The target was a CopG family DNA-binding protein from Pseudomonadota.

Target sequence: MQYPVLIEDGSETTAFGVVFPDLPGCFSAGDTLGSALLAAREAAAAWIEAAVEAGTAIPAPSGPGDVRNLADGKGWTLHLIDLDRPDDGVR

Starting nanobody, numbered sequentially along the chain: QVQLQESGGGLVQPGGSLRLSCAASGFTLSDSVMSWVRQAPGEGREWVSYIMPGGSLKYYADSVKGRFTIARDNVKNTLYLLMDSLKSDDTAVYYCARFPKRRDGTFPGFIDVVWGQGTQVTVSS

Computed backbone of the complex, before any changes:
Amino acid sequence: MQYPVLIEDGSETTAFGVVFPDLPGCFSAGDTLGSALLAAREAAAAWIEAAVEAGTAIPAPSGPGDVRNLADGKGWTLHLIDLDRPDDGVR
Amino acid sequence: QVQLQESGGGLVQPGGSLRLSCAASGFTLSDSVMSWVRQAPGEGREWVSYIMPGGSLKYYADSVKGRFTIARDNVKNTLYLLMDSLKSDDTAVYYCARFPKRRDGTFPGFIDVVWGQGTQVTVSS
């Protein structure tokens, strides 16, 4: 299942920042886009595990148009990350 | 060594304003997600706000949205929290926190987070 992320591009002086608009408080950073995205997958896995433990519903991913609107005029990059579907609330 | 030192706390009346500062040393502020976290007496820590390394993406807890502003000055290596319309419920020790730039298999949590010593904010009539 693919979740959108917003990316604040890094520079020679600034790390990349990644955030999941659909997962409040889920974020990562890295020196490269690749390392930031890998860290984002780990952060999302942790976020989902905490939500399952708390009995909180996991938000569905936003559509491409909705995420594009969030980034409109801001200079942020849109990317899609595949996340494993957890066993939330099934037990 | 990575260190964070908060300042700018104090006693203020309800409706008042404060500006908290967090001086960073031993690392470049622009390498990290930075956050303000607060802890009221007898309570757990509550995330107040966080800001991405470049400063354009910012998030706030609902309890402070519209009243607090997080900012970073990467040239001065300093993080700020501008607090307006303060309420008694805002009374807490405010901590500056740095999240790891890289997660080398380490799960997000308190293990790799660098905390400051905190600055007391007291809102009382």

All structures and changes in binding described here were predicted, not measured.

L57I, when placed in the starting design, left predicted binding about where it was. Leu57, in the binder's CDR2 loop, lay against the target's Glu8, Val19 and Trp76. Isoleucine kept those neighbors, reached target Leu6 and hydrogen-bonded through its backbone to Glu8, while binder Phe107 met target Glu42. The added contacts brought no clear benefit, and the starting design remained the incumbent.

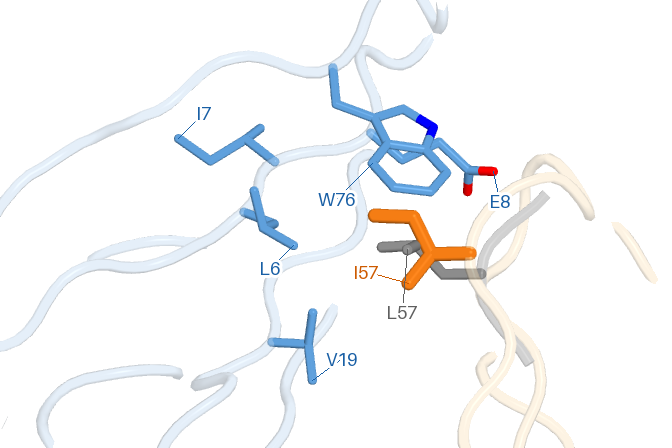
L57I beside target Leu6, Glu8, Val19 and Trp76, with the old side chain gray, the new one orange and target residues blue. The close-ups each come from a single predicted structure, whose polar contacts are dashed; the description keeps to bonds found in a majority of the models.

Carrying F107Y+P108V in CDR3, the binder was predicted to bind better than the incumbent. Phe107 had only grazed target Ala46, and Pro108 had no steady partner. In a shifted pose, Tyr107 rested on target Ala29 with a backbone-to-backbone hydrogen bond, and Val108 met Ala39 and Ala43, a target helix patch suited to a small nonpolar side chain. Binder Arg102 also gained a salt bridge to target Glu42. Both substitutions were carried forward, their separate contributions unknown.

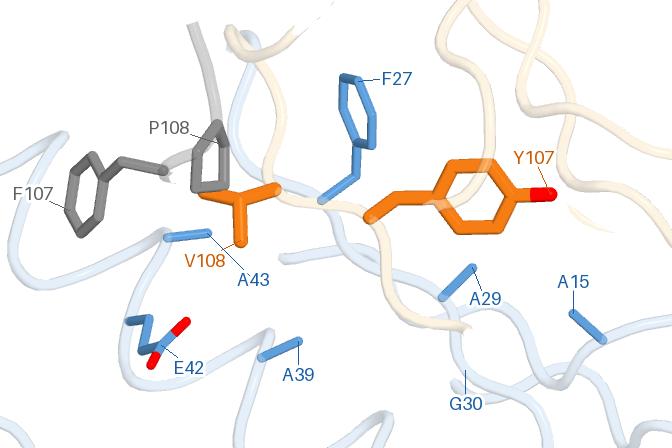
F107Y+P108V near target Ala29, Ala39, Glu42 and Ala43, with the old binder laid onto the new pose.

Variant G55R+F99S showed a loss in computed affinity. In CDR2, Arg55 replaced glycine's backbone hydrogen bond to target Glu8 with a salt bridge, and bonded to target Thr14 and the Asp9 backbone. However, binder Gly54 lost its own bond to Glu8. In CDR3, Ser99 still touched target Phe27, as phenylalanine had. A disturbed CDR2 turn may have outweighed the new polar contacts, though either substitution could have been responsible.

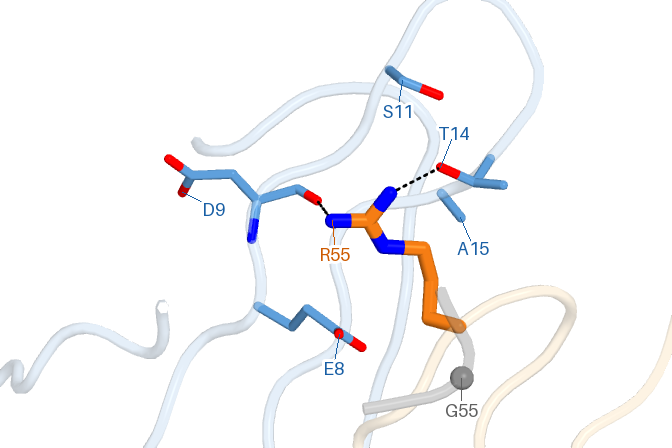
G55R with target Glu8, Asp9 and Thr14.

Placed in the incumbent, S56R+G105L shifted modelled binding unfavorably. The hydroxyl of CDR2's Ser56 had hydrogen-bonded to target Glu8 and Trp76, whereas arginine kept only the backbone bond to Glu8. In CDR3, Leu105 exchanged glycine's faint contacts around target Gly30 for packing against Gly25 and Phe27 and a backbone bond with Gly25. The pose moved, and binder Tyr50 lost its hydrogen bond to the Gly25 backbone, so the new contacts may have come at the expense of better ones.

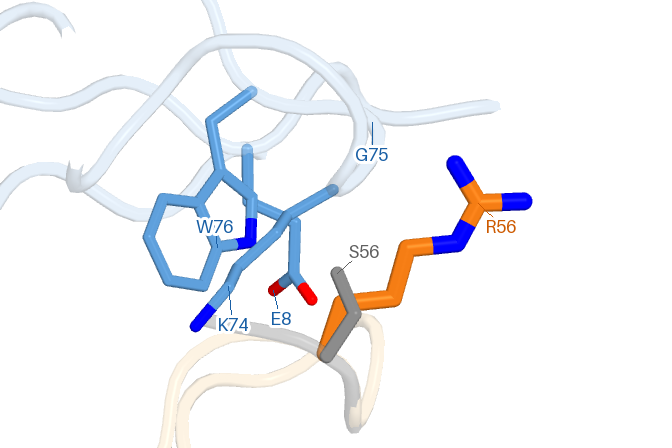
S56R with target Glu8, Lys74, Gly75 and Trp76.

With L57V+G109F, the binder was expected to bind far worse than the incumbent. Leu57 had by now settled against the target's Leu6, Ile7, Glu8, Val19 and Trp76, while Gly109 in CDR3 just brushed target Phe27. The variant could not be placed reliably, so its contacts were unknown. Valine may have been too short for its patch, or phenylalanine too large for glycine's space.

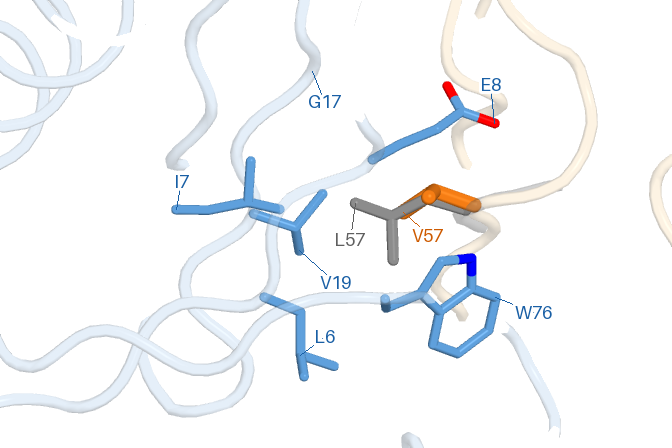
L57V laid onto the earlier design's pose, near target Leu6, Glu8, Val19 and Trp76.

F99W on its own brought a loss in predicted affinity. Both the old and the new CDR3 side chain leaned on target Phe27, so the contacts did not explain the result. The larger indole ring may simply have fitted less comfortably.

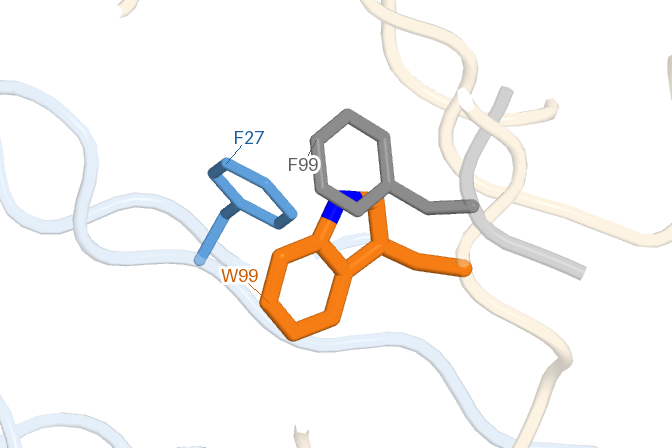
F99W with target Phe27.

Introducing S56I+Y107L left computed binding roughly unchanged. Ile56 gave up serine's side-chain hydrogen bonds to target Glu8 and Trp76, but kept the backbone bond and touched target Gly75. Leu107 preserved tyrosine's contact and backbone bond with target Ala29 and extended along that strand to Phe27 and Ser28. Added packing may have offset the lost polar bonds. Neither substitution was kept.

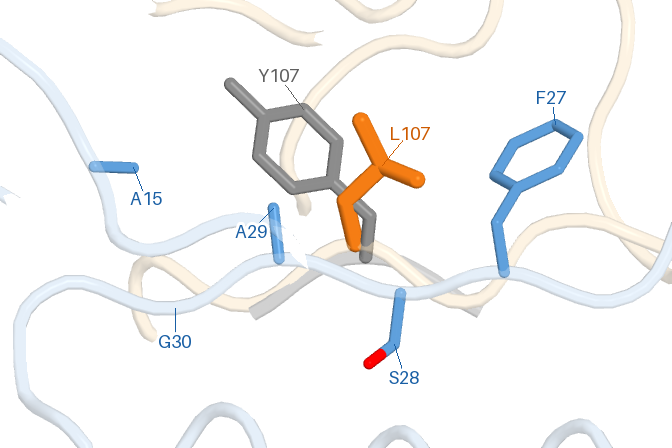
Y107L with target Phe27, Ser28 and Ala29.

Bearing G54Y+Y59F in CDR2, the binder was modelled as binding worse than the incumbent. Tyr54 retained glycine's backbone bond to target Glu8 and laid its ring against Glu8 and Thr14. Residue 59 moved from target Pro24 to Leu6, Val19 and Pro21. Meanwhile, binder Tyr50 lost its bond to target Gly25, and binder Leu57 parted from target Ile7, suggesting that the loop as a whole sat less well.

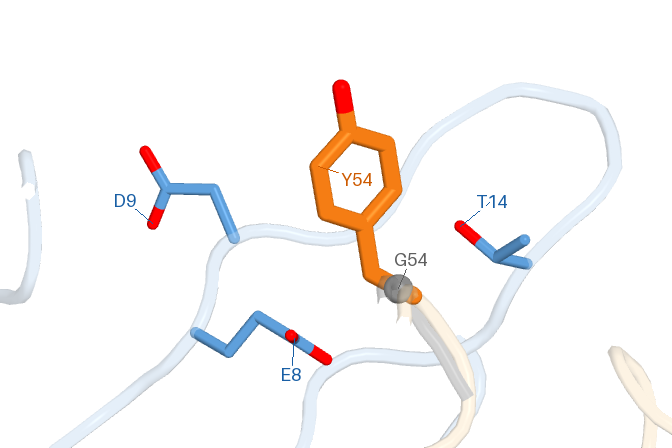
G54Y with target Glu8, Asp9 and Thr14.

Variant V33L+L57K gave a large loss in predicted affinity. Val33 in CDR1 had rested on target Phe27, and Leu57 on the largely nonpolar patch around target Val19. No trustworthy structure of the new complex emerged. Burying a charged lysine could have been costly even beside target Glu8, and leucine could have crowded Phe27, but the effects could not be separated.

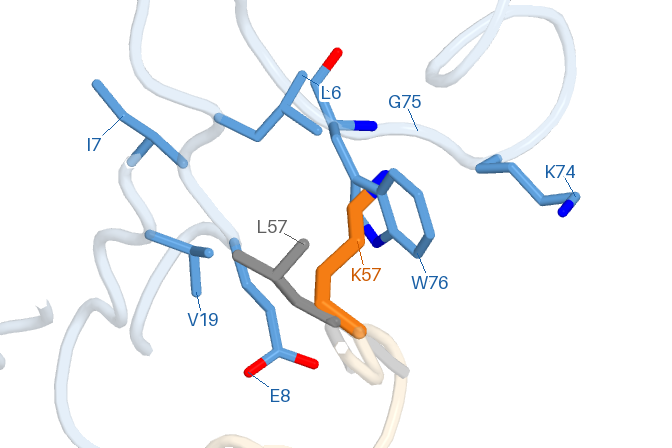
L57K laid onto the earlier design's pose, near target Glu8, Val19 and Trp76.

K101H, added to the incumbent, shifted predicted binding favorably. Lys101 in CDR3 had formed a salt bridge with target Asp31. Histidine hydrogen-bonded to that aspartate and also nestled against target Ala15, Ala29 and Gly30. Its compact ring probably suited these small residues while still offering Asp31 a polar partner. Binder Thr106 lost contact with target Ser35 and Ala39, and binder Tyr107 lost its backbone bond to Ala29, yet this variant became the incumbent.

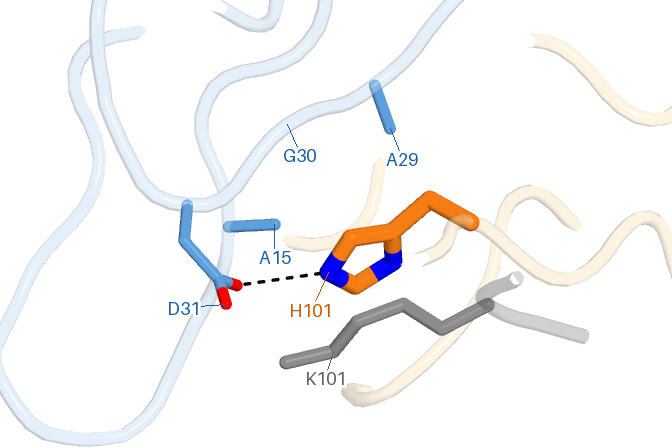
K101H with target Ala15, Ala29, Gly30 and Asp31.

Carrying H101R, the binder was predicted to bind worse than the incumbent. Arginine surrendered histidine's packing and its hydrogen bond to target Asp31, and found no stable contact in return. Positive charge near the aspartate apparently mattered less than a side chain shaped to fit there.

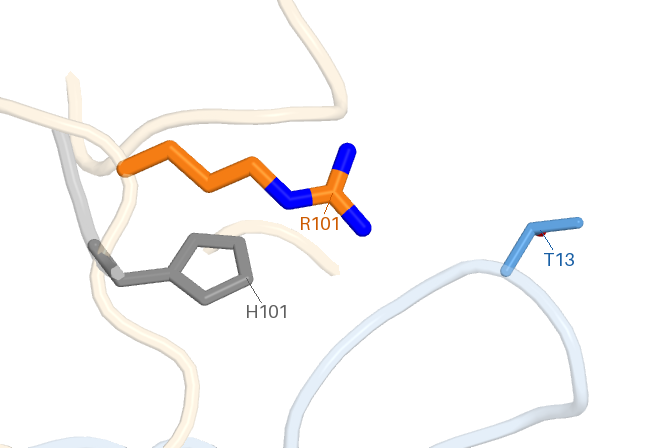
H101R with target Thr13, the old binder laid onto the new pose.

For G55L, the result was a large drop in computed affinity. The backbone of Gly55 had hydrogen-bonded to target Glu8, and with leucine there the binder had no dependable placement. Glycine can adopt backbone angles that other residues resist, and this CDR2 turn may have needed them. That reading also fitted the earlier variant containing G55R.

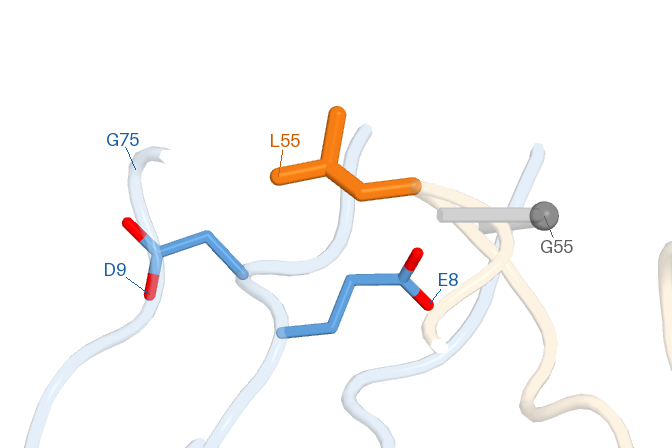
G55L laid onto the earlier design's pose, near target Glu8, Asp9 and Gly75.

Putting R103S into the incumbent moved modelled binding in an unfavorable direction. Arg103 in CDR3 had only skimmed target Asp31, and serine made similarly faint contact with Asp31 and Ser35. These contacts offered little explanation, although a longer-range attraction to the aspartate may have been lost.

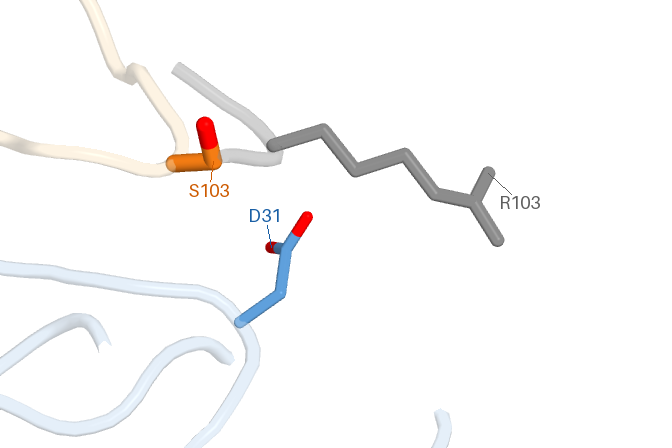
R103S with target Asp31.

With Y59I+Y107L, the binder was expected to bind far worse than the incumbent. Ile59 touched target Val19 in place of Pro24. Tyr107 had come to lie against Glu42 and Ala43 of the target helix, but leucine hardly reached Glu42. The binder's framework Trp47 also lost target Phe27, and its Tyr50 lost both target Val19 and the bond to Gly25. Leu107 had been tolerated earlier alongside S56I, so the damage may have reflected Ile59 or the changed surroundings of position 107.

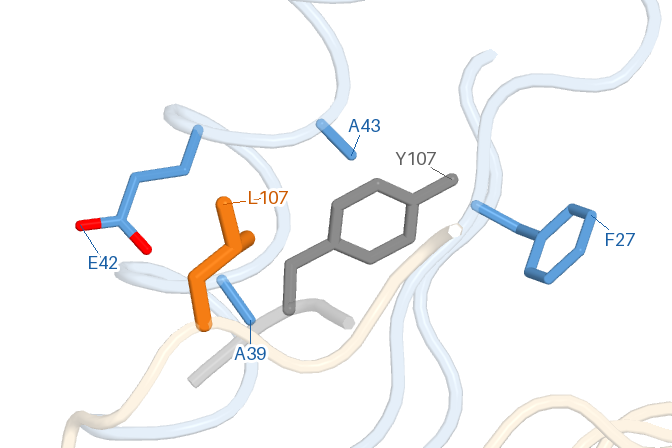
Y107L with target Phe27, Ala39, Glu42 and Ala43.

Variant L57I+Y107I registered a loss in predicted affinity. Ile57 kept target Glu8 and Trp76 and added Gly75, but let go of Leu6, Ile7, Val19 and the backbone bond to Glu8. Ile107 left the target helix without finding another steady partner. Binder Ser30 gained contacts from target Thr13 to Ala15, while binder Tyr50 and Met52 lost target Gly25 and Phe27, respectively. Since L57I alone had been neutral, Ile107 was the likelier cause, though that comparison came from a different background.

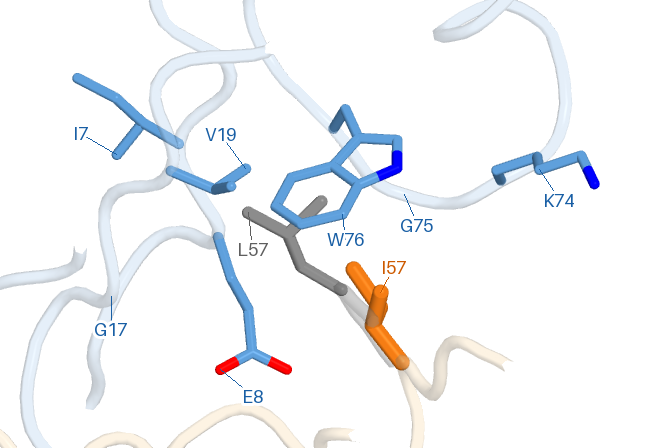
L57I with target Ile7, Glu8, Val19, Gly75 and Trp76.

F99T+T106G, when placed in the incumbent, shifted computed binding favorably. Thr99 maintained phenylalanine's contact with target Phe27, and residue 106 traded a glancing touch on target Glu42 for one on Ala39. Such similar contacts did not account for the gain. Smaller residues may have let CDR3 settle more easily, but neither substitution was tested alone. Both were kept.

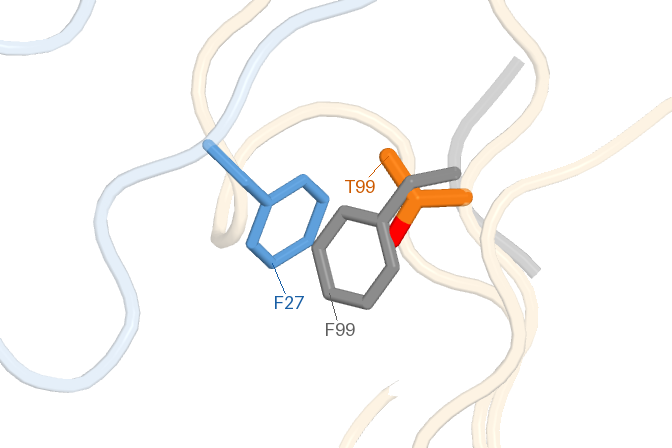
F99T with target Phe27.

The best design overall therefore carried F99T+K101H+T106G+F107Y+P108V, all in CDR3. It was predicted to bind far better than the start, with moderate confidence in its modelled interface.

Final sequence: QVQLQESGGGLVQPGGSLRLSCAASGFTLSDSVMSWVRQAPGEGREWVSYIMPGGSLKYYADSVKGRFTIARDNVKNTLYLLMDSLKSDDTAVYYCARTPHRRDGGYVGFIDVVWGQGTQVTVSS

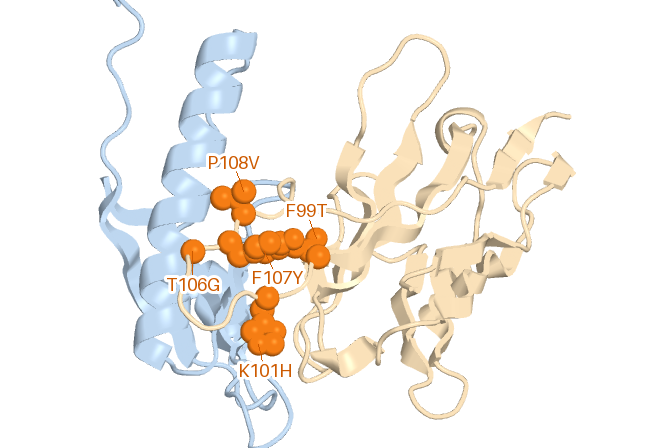
The whole final complex, with the target pale blue, the binder pale orange and the side chains that differ from the start as orange spheres.

Against this target, the predictions favored an intact CDR2. Binder Gly54, Gly55, Ser56 and Leu57 offered backbone hydrogen bonds to target Glu8, with the nonpolar Leu57 covering the patch around target Leu6, Val19 and Trp76. Binder Val33, Trp47, Tyr50 and Met52 gave target Phe27 hydrophobic surroundings, while binder Tyr59 lay against target Val19 and Pro24. The hydrogen bond from Tyr50 to the target's Gly25 backbone disappeared in several poorer variants and looked worth preserving.

In CDR3, the predictions favored a compact polar ring at 101, able to meet target Ala15, Ala29 and Asp31 at once. They also favored tyrosine at 107 paired with a small nonpolar valine at 108 facing the target helix, and threonine at 99 paired with glycine at 106. The aromatic binder Phe110 covered target Ala46 and Trp47. The single changes to avoid were bulk at 55, tryptophan at 99, arginine at 101 and serine at 103. Shortening or charging residue 57 and replacing Tyr59 also looked risky, although that evidence came only from paired substitutions.